# Problems on a minibinder for EspC

A tryptophan on one helix of the target is the landmark of this site: large, flat and aromatic, it invites greasy partners. The target is the excreted virulence factor EspC (Type VII ESX diderm) from Micromonosporaceae, and the binder is a 78-residue minibinder. Structures and outcomes alike are computed, with no assay behind them, so whether any design here really binds is unknown.

Target sequence: MPHSGDELGADLVDLWEAGQYELKPVAAQIREAAGQLLLADTVGYNWYRDGKLGGPYGPAKPAWESLRDEFFEVLKETAENLDLTGDAMVMAADEYAGTDSVAAKKFEELKPAVIAAHPEGTPQ

Starting binder sequence: SRRVVRRIRRNFNRRLNRIFDDNEDVLEEIARSRDPSARSPLDQLEEILLAQQRVSDDDEDRADVRRQLRRIRRLKRQ

Predicted starting complex, target first:
């Protein structure tokens, strides 16, 4: 299991890729879903005008608002956990590469191909 | 790190599935409301399920998400 030099550099690129292009984009997608959920609530006049969910804003609207809040909490917490984990993986890859000059050269050598494989760009 | 990610994914799936399963009556009430808004609750719930599908990493979780997607899509067609 011990790796150094070129093998370590390749392993660190894989770790970096998993954090940067697997975990962080999923966290962003979950955050987007959470944000859209809040925007849907702000147009609550649709519930009022139709009256179908227990109007005139009867028990159905508070039930939906409670349901929305439960989803939002799970989405927010999960996105935060995935984002923090992805950040930690990126930082670990950068730090370990800095402890071995051959690994660092290999790491930097391999990153352009990984970046090119993800044309949607690198999150900042 | 791999164990942490798997735990996060498992917990996410479990919590979301519980919310969907515990609120079937609310989902049915929402479906009876004909709201032409592009931000309707059922559209947003489908987006949540698609995000859940992306994080699902075993066959049981994927099957649960597919079941919930079929249910939401059926409700949207009512």
């Amino acid at each position: 299991m011990p790796h150094s030099g070129d093998e370590l550099g390749a392993d660190l690129v894989d770790l970096w890729e998993a954090g940067q292009y697997e975990l962080k984009p999923v966290a962003a997608q979950i955050r987007e879903a959470a944000g859209q959920l809040l925007l849907a609530d702000t147009v609550g006049y649709n519930w009022y005008r139709d009256g179908k969910l227990g109007g005139p804003y009867g028990p159905a609207k508070p039930a939906w608002e409670s349901l929305r809040d439960e989803f939002f909490e799970v989405l927010k917490e999960t996105a935060e956990n995935l984002d923090l984990t992805g950040d930690a993986m990126v930082m670990a890859a950068d730090e370990y590469a800095g402890t071995d000059s051959v690994a660092a050269k290999k790491f930097e050598e391999l990153k352009p191909a990984v970046i090119a494989a993800h044309p949607e760009g690198t999150p900042q | 790190s791999r164990r942490v990610v798997r735990r996060i994914r498992r917990n996410f799936n479990r919590r979301l599935n519980r919310i969907f399963d515990d609120n079937e009556d609310v989902l049915e009430e929402i479906a009876r409301s004909r709201d032409p808004s592009a931000r309707s609750p059922l559209d947003q719930l489908e987006e949540i399920l698609l995000a859940q599908q992306r994080v699902s990493d075993d066959d049981e979780d994927r099957a649960d998400v597919r079941r919930q997607l079929r249910r939401i899509r059926r409700l949207k067609r009512q």

The landmark is target Trp64. In the starting model, binder Ile30, Pro41 and Leu45 rest against it. Target Phe71, further along the same face, meets Leu16, Ile19, Phe20, Leu45 and Ile48 of the binder. A loop joins the binder's two contacting helices. Each mutant below is compared with the parent, the best design so far, which at first is the starting design.

## The two tryptophans

What does p.Pro41Ile do, at the start of the binder's second helix?

Prediction: the mutation is predicted to be deleterious, and the parent stays. Pro41 sits against target Trp47 and Trp64, and Ile41 touches the same pair. The direct contacts therefore don't explain the loss. The one visible cost is next door, where binder Leu45 no longer reaches Trp64.

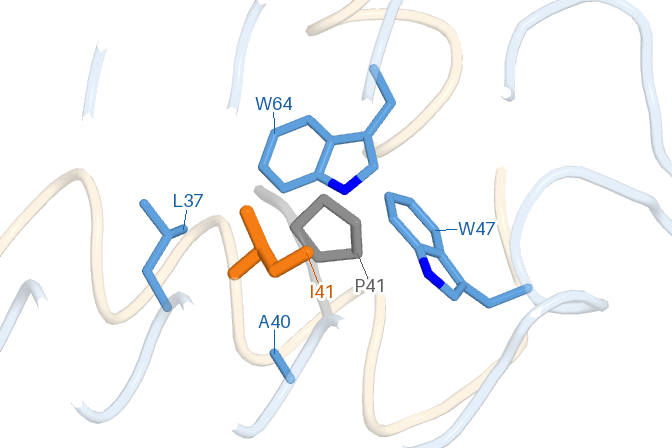
The p.Pro41Ile mutation near target Leu37, Ala40, Trp47 and Trp64, with the old side chain gray, the new one orange and target residues blue. These views use one predicted model apiece and draw its polar contacts as dashes; the discussion ignores those that don't recur across predictions.

## The ends of the helices

How does the triple mutant p.Ile8Gly/p.Arg39Trp/p.Arg54Ser fare, with one change in each helix and one in the loop?

Prediction: it underperforms the parent in silico, so nothing is carried forward. Ile8 covers target Asn81 and Leu82, whereas Gly8 has no steady contact. Residue 39 faces no target residue steadily, before or after. Ser54 keeps the hydrogen bond to target Gln29 but gives up Arg54's packing on Val26 and Gln29. The binder also settles differently. Losing a hydrophobic side chain at position 8 may contribute, though the three mutations aren't separated.

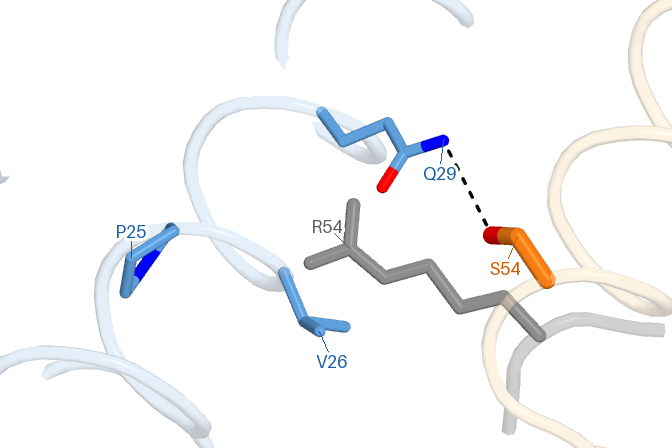
The p.Arg54Ser mutation near target Pro25, Val26 and Gln29.

What happens with p.Arg15Glu/p.Ser33Asp, one mutation in the first helix and one in the loop?

Prediction: the pair is predicted to be neutral, and the parent is unchanged. Arg15 packs on target Val74 and forms a salt bridge with Glu77. Glu15 keeps the packing but, sharing Glu77's negative charge, can't form the bridge. Asp33 makes only light contact with Tyr45, Asn46, Arg49 and Ala60, where Ser33 had nothing steady. A new salt bridge between binder Arg18 and target Glu70 may offset the lost one.

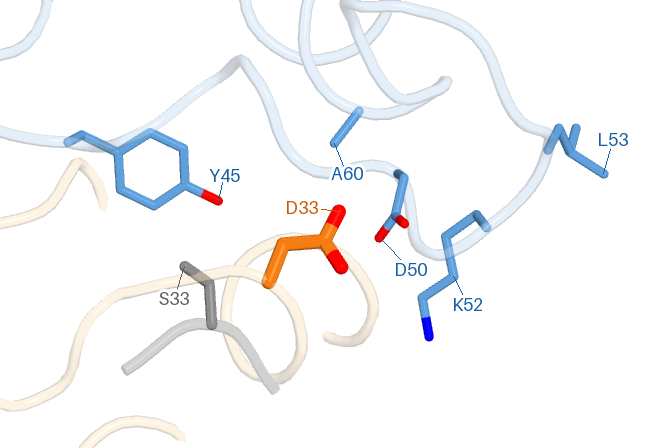
The p.Ser33Asp mutation near target Tyr45, Asp50, Lys52, Leu53 and Ala60.

## Around Phe71

What does p.Leu16Met do, midway along the first helix?

Prediction: the mutation is predicted to be beneficial, and Met16 joins the parent. Leu16 packs on target Phe71 and Val74; Met16 holds both and adds Leu75. A longer, still hydrophobic side chain probably suits this greasy patch. Some contacts at the second helix are traded: Val55 gains Ile30 of the target, while Gln44 loses Gln36 and Arg54 loses Val26.

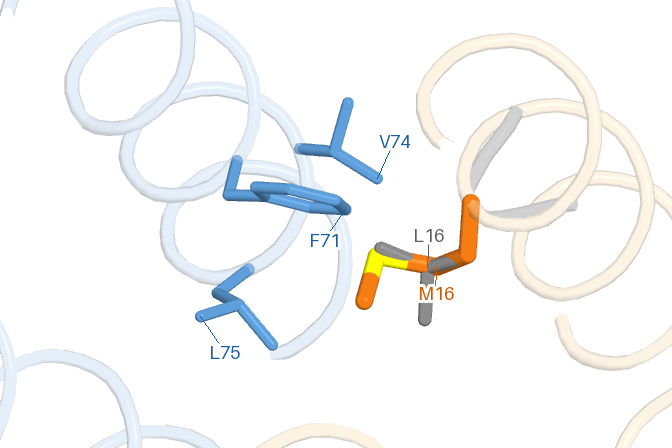
The p.Leu16Met mutation near target Phe71, Val74 and Leu75.

With Met16 in place, how does p.Val5Ile/p.Arg15Trp behave, both mutations being in the first helix?

Prediction: the double mutant is predicted to be damaging, and the parent stands. Ile5 keeps Val5's contact with target Leu23 and adds Met89. Trp15 spreads over Glu73, Val74 and Glu77, but an uncharged side chain can't replace Arg15's salt bridge with Glu77. That loss alone is a weak explanation, since Glu15 lost the bridge too, in a neutral pair. The contacts leave the result partly open.

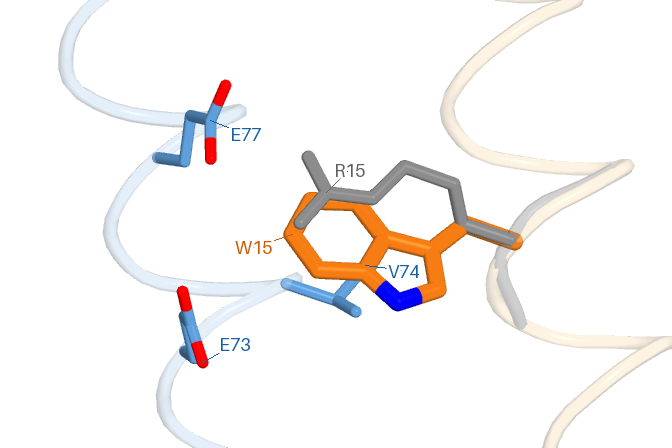
The p.Arg15Trp mutation near target Glu73, Val74 and Glu77.

## From Trp64 to Phe71

What if position 41 takes an aromatic residue, p.Pro41Trp?

Prediction: this mutant underperforms in silico, and Pro41 is retained. Trp41 leaves target Trp47, keeps Trp64, and reaches Leu37, Leu67 and Phe71. Meanwhile the whole binder shifts: Met16 loses Leu75, Gln44 loses Ala40 and Leu45 loses Trp64. The likely reason is size, with the bulky ring displacing neighbors that were already well placed.

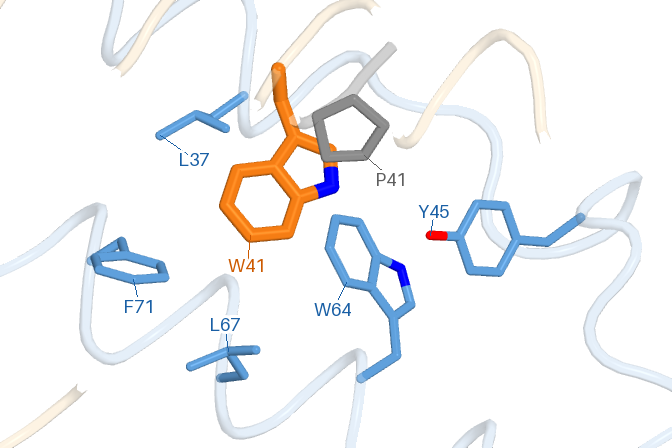
The p.Pro41Trp mutation near target Leu37, Tyr45, Trp64, Leu67 and Phe71, with the old binder laid onto the new pose.

How does p.Ile19Val/p.Phe20Arg/p.Ala38Leu compare, with two mutations in the first helix and one in the loop?

Prediction: the triple mutant is predicted to be deleterious, and none of it is kept. Val19 still touches target Glu70 and Phe71, as Ile19 does, and Arg20 still lies on Phe71, as Phe20 does. Leu38 gains Asn46, where Ala38 had no steady partner. What changes is character: a smaller side chain at 19 and a charged one at 20 probably suit hydrophobic Phe71 less well, but the mutations can't be told apart.

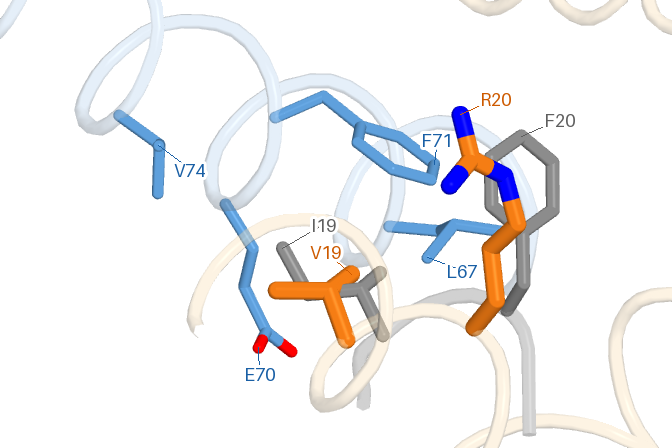
The p.Ile19Val and p.Phe20Arg mutations near target Leu67, Glu70, Phe71 and Val74.

## The loop and its neighbors

What does p.Ala38Ser/p.Gln44Phe do, in the loop and the second helix?

Prediction: the pair is predicted to be tolerated, with no real change, and the parent remains. Ser38 grazes target Asn46 and Trp47, where Ala38 had nothing steady. Phe44 keeps Gln44's contact with Ala40 and adds Gln36. Binder Ser33 also gains a backbone-to-backbone hydrogen bond with Arg49. The contacts don't show why these additions bring no predicted gain.

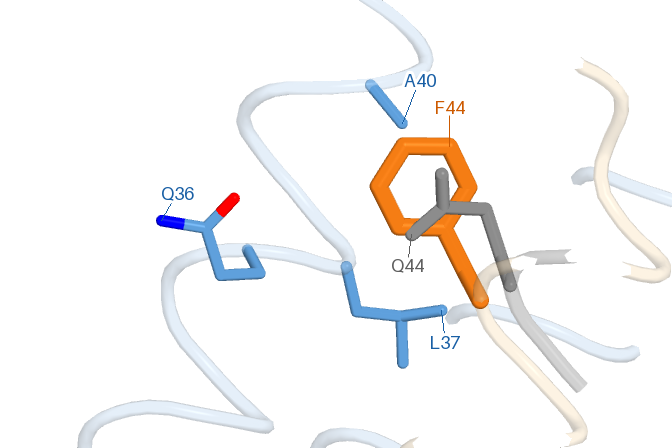
The p.Gln44Phe mutation near target Gln36, Leu37 and Ala40.

What follows from p.Ile8Leu/p.Ser33Asp/p.Asp35Ser, one mutation in the first helix and two in the loop?

Prediction: the triple mutant outperforms the parent in silico, and all three mutations are carried forward alongside Met16. Leu8 keeps target Leu82, drops Asn81, and gains Leu23 and Thr85. Asp33, replacing a serine without steady contact, packs on Gly58, Pro59 and Ala60, and its side chain hydrogen-bonds to the backbone of Ala60. Ser35 only skims Trp47 and Gly58. The polar contact at Ala60 probably helps, but the gain belongs to the trio, since no variant isolates one member.

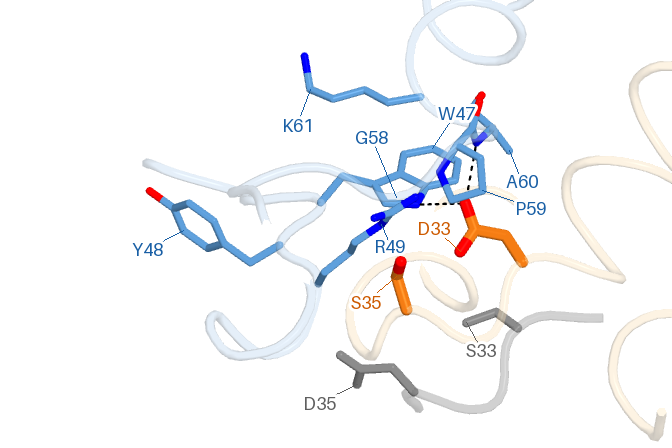
The p.Ser33Asp and p.Asp35Ser mutations near target Trp47, Tyr48, Arg49, Gly58, Pro59, Ala60 and Lys61.

## Both helices beside Trp64

How does the new parent take p.Leu27Met/p.Gln44Val/p.Leu45Tyr, with one mutation in the first helix and two in the second?

Prediction: the combination is predicted to be severely damaging, and the parent is untouched. In the parent, Leu45 packs on target Trp64 and Phe71, Gln44 on Trp64, and Leu27 only grazes Leu67. For the mutant, the model finds no binding arrangement it trusts, so there are no new contacts to read. A larger, more polar tyrosine at position 45 is one plausible culprit, but the three mutations stay entangled.

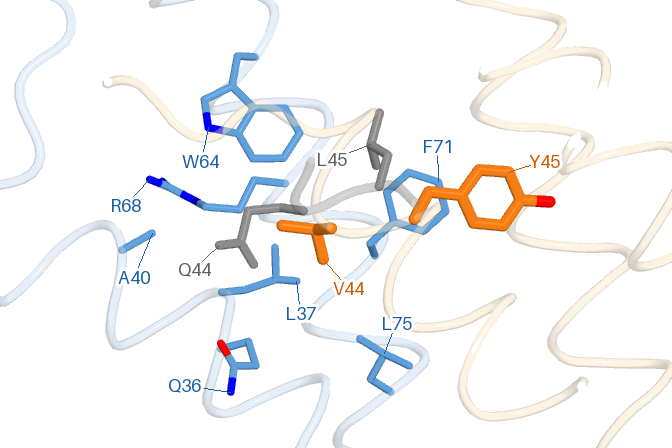
The p.Gln44Val and p.Leu45Tyr mutations near target Gln36, Leu37, Ala40, Trp64, Arg68, Phe71 and Leu75, with the variant laid onto the earlier design's pose.

What does p.Glu24Ala do, in the first helix?

Prediction: the mutation is predicted to be neutral, and Glu24 stays. Neither Glu24 nor Ala24 has a steady contact with the target. Removing a charge that meets nothing across the interface would be expected to matter little.

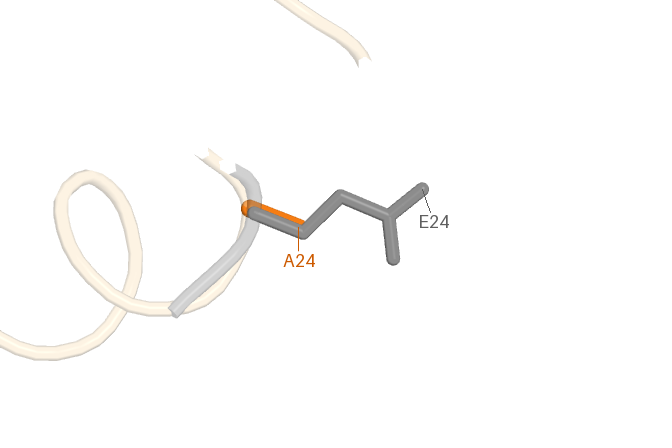
The p.Glu24Ala mutation, with no target residue close enough to be drawn.

What about p.Arg15Lys/p.Asn23Tyr/p.Val26Leu, all in the first helix?

Prediction: this triple mutant falls far below the parent in silico and is dropped. Locally little seems lost. Lys15 keeps both the packing on target Val74 and the salt bridge with Glu77; Tyr23 keeps Leu67 and gains packing and a hydrogen bond with Glu70; Leu26 keeps Ala63 and Leu67. Yet the binder shifts, and Val5 loses Glu22, Ile19 loses Val74 and Glu29 loses Ala60. The contacts don't explain so large a drop.

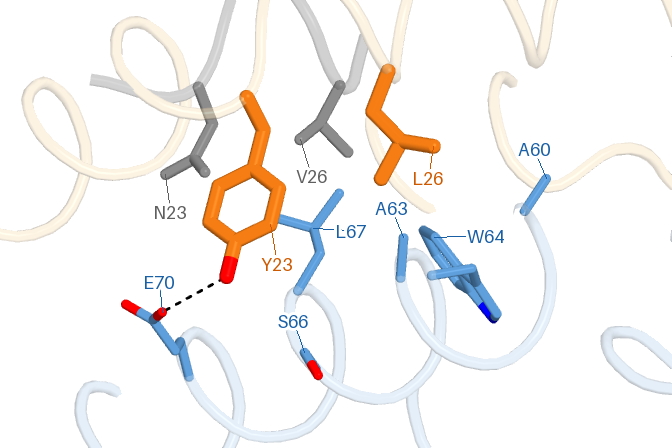
The p.Asn23Tyr and p.Val26Leu mutations near target Ala60, Ala63, Trp64, Ser66, Leu67 and Glu70.

## Trp47 and the loop

Does p.Pro41Ala/p.Gln52Glu, in the second helix, alter the outcome?

Prediction: it is predicted to be neutral, and the parent keeps Pro41 and Gln52. Ala41 still touches target Trp64 but loses Trp47. Residue 52 has no steady target contact either way. Binder Ser37 gains a side-chain hydrogen bond to the backbone of Gly44, while Val5 loses Glu22 and Ile48 loses Leu37. A small residue at 41 may be tolerated because it crowds nothing.

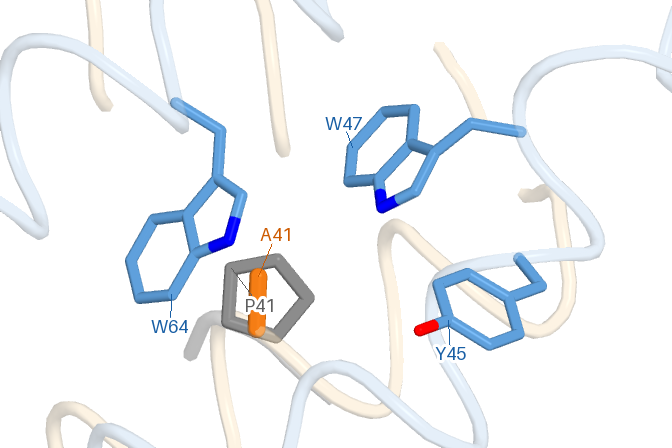
The p.Pro41Ala mutation near target Tyr45, Trp47 and Trp64.

How does p.Asn23Trp/p.Glu29Leu/p.Pro36Arg do, with two mutations in the first helix and one in the loop?

Prediction: the triple mutant is predicted to be tolerated but no better, so the parent holds. Trp23 keeps Asn23's contact with target Leu67 and adds Ser66 and Glu70. Leu29 keeps Ala60 and adds Pro59. Arg36 loses proline's faint touch on Asp50. The larger hydrophobic side chains find partners, yet the contacts don't show why no advantage is predicted.

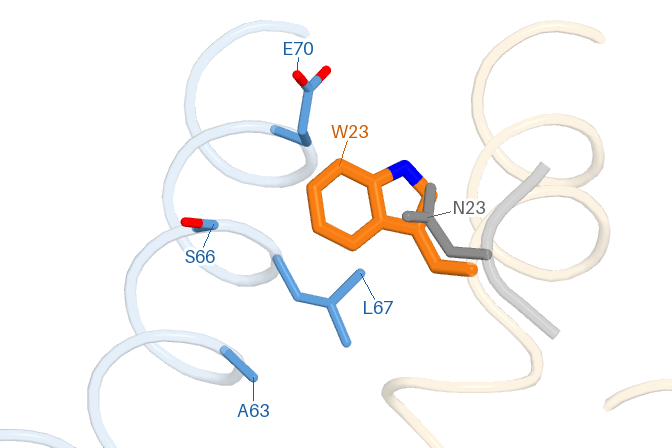
The p.Asn23Trp mutation near target Ala63, Ser66, Leu67 and Glu70.

What does p.Leu27Ile/p.Ser37Gly do, in the first helix and the loop?

Prediction: the change is predicted to be neutral, and neither mutation is adopted. Ile27 brushes target Leu67 just as Leu27 does. Ser37 packs on Asn46 and Trp47, and its side chain hydrogen-bonds to the backbone of Asn46; Gly37, lacking a side chain, keeps only a faint touch on Trp47. That hydrogen bond is probably worth little here.

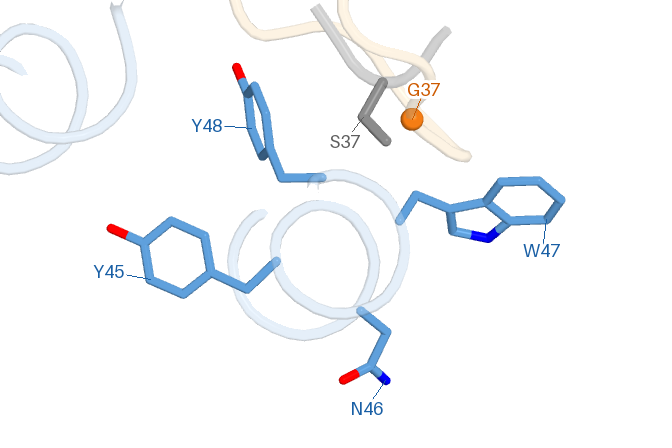
The p.Ser37Gly mutation near target Tyr45, Asn46, Trp47 and Tyr48.

## Phe71 and Trp64 revisited

What does p.Arg9Lys/p.Ile48Leu do, with one mutation in each helix?

Prediction: the double mutant is predicted to be advantageous, and both mutations enter the parent. Arg9 forms a salt bridge with target Glu22, while Lys9 loses it and merely grazes Val26. Leu48 keeps Ile48's contact with Phe71 and exchanges Leu37 for Leu75. Leucine's different shape may fit better there, but the pair is never split, so the credit is shared.

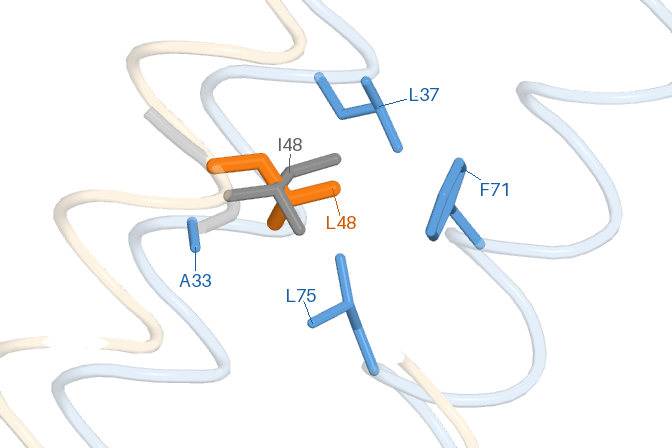
The p.Ile48Leu mutation near target Ala33, Leu37, Phe71 and Leu75.

How does p.Ile19Met/p.Ile30Arg fare, both in the first helix?

Prediction: the pair is predicted to be strongly deleterious, and the parent stays. Met19 keeps every contact of Ile19: target Glu70, Phe71 and Val74. Arg30 stays on Trp64 and adds Trp47, but Asp33 loses Ala60 and Val55 loses Gln29. Placing a charge where a hydrophobic side chain met Trp64 is the likelier problem, though neither mutation is tested alone.

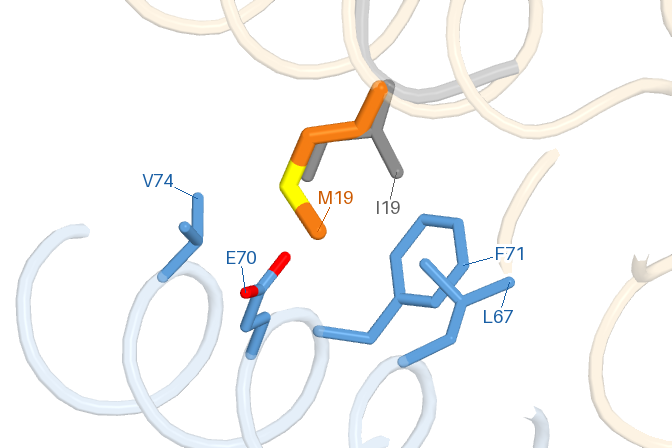
The p.Ile19Met mutation near target Leu67, Glu70, Phe71 and Val74.

## Around Ala60

What does p.Arg2Lys/p.Glu29Leu do, at the two ends of the first helix?

Prediction: the double mutant is predicted to be neutral, and the parent is unchanged. Arg2 barely meets target Glu17; Lys2 forms a salt bridge with Glu22 instead. Leu29 keeps Glu29's contact with Ala60 and adds Pro59, as it did in the earlier neutral triple mutant. The new contacts are probably too marginal to shift the prediction.

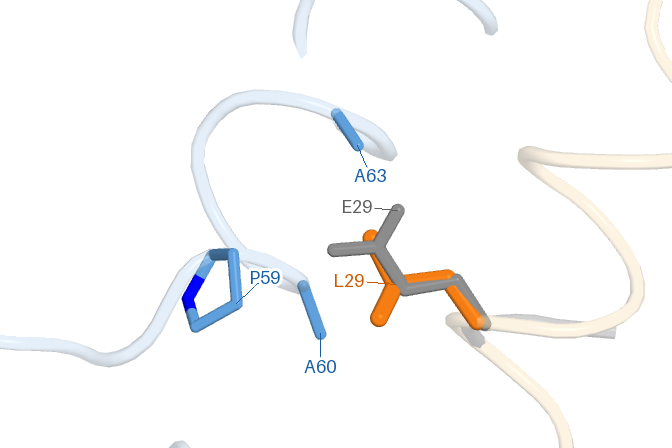
The p.Glu29Leu mutation near target Pro59, Ala60 and Ala63.

And p.Asp33Glu/p.Ala38Ile, both in the loop?

Prediction: this pair is predicted to be tolerated without gain, so Asp33 and Ala38 remain. Asp33 packs on target Gly58, Pro59 and Ala60, with its side chain hydrogen-bonded to the backbone of Ala60. Glu33 keeps only the packing on Ala60, and its own backbone hydrogen-bonds to Tyr45. Ile38 loses alanine's light touch on Val43 and Asn46. New contacts from Glu29 to Pro59, and from Ser40 and Pro41 to Tyr45, may compensate.

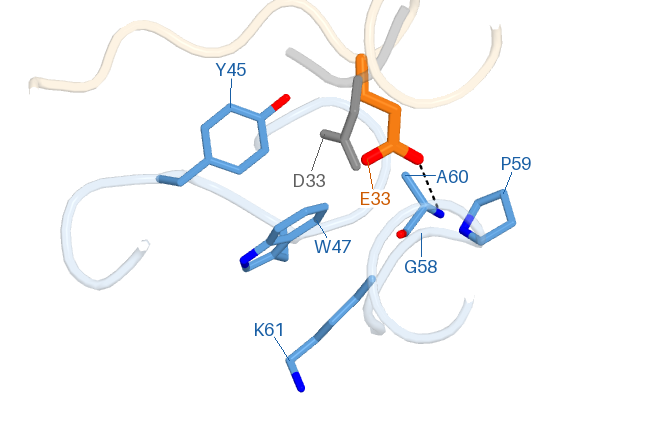
The p.Asp33Glu mutation near target Tyr45, Trp47, Gly58, Pro59, Ala60 and Lys61.

## The best design

The final parent carries p.Ile8Leu/p.Arg9Lys/p.Leu16Met/p.Ser33Asp/p.Asp35Ser/p.Ile48Leu and is predicted to be far better than the starting design.

Final binder sequence: SRRVVRRLKRNFNRRMNRIFDDNEDVLEEIARDRSPSARSPLDQLEELLLAQQRVSDDDEDRADVRRQLRRIRRLKRQ

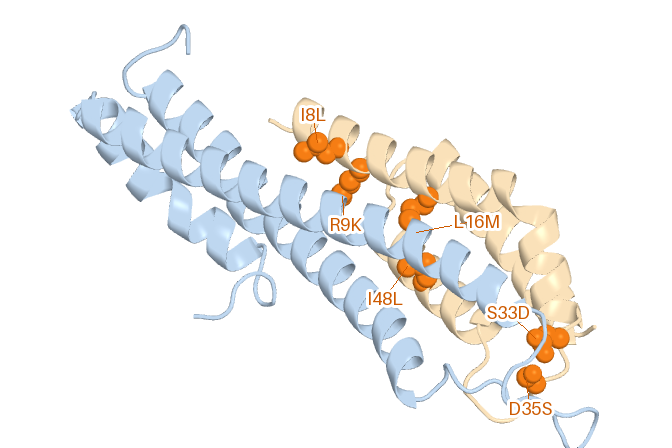
The whole final complex, with the target pale blue, the binder pale orange, and the side chains that differ from the start shown as orange spheres.

## What this target wants from a binder

The predictions favor a hydrophobic stripe along both helices, facing target Phe71, Val74 and Leu75. Position 16 gives the clearest lesson, because p.Leu16Met was tested alone: a long, flexible, greasy side chain is preferred to leucine. Leucine at 48 and at 8 belongs to favorable combinations, so the support is real but shared. Phe12 lies on the same stripe and was never varied.

Around Trp64, the predictions favor keeping Ile30 and Leu45 hydrophobic; mutants with Arg30 or Tyr45 fare far worse, though always alongside other mutations. Position 41 wants something compact: proline serves, alanine is tolerated in a pair, and isoleucine and tryptophan are each predicted to be worse on their own.

In the loop, an acidic residue at 33 suits the stretch from Gly58 to Ala60. Asp33 appears in one neutral and one beneficial combination, and Glu33 in a neutral one, so the preference is modest.

Some positions are forgiving. Glu24 can lose its charge, and Leu29 is tolerated in two combinations. At 15 the evidence is mixed: Glu is tolerated in a pair, while Trp and even Lys appear in worse combinations.

What to avoid, on these predictions, is charge or extra polarity against Trp64 and Phe71, and bulk at position 41. New contacts alone are a poor guide, since several mutants gain them without any predicted benefit.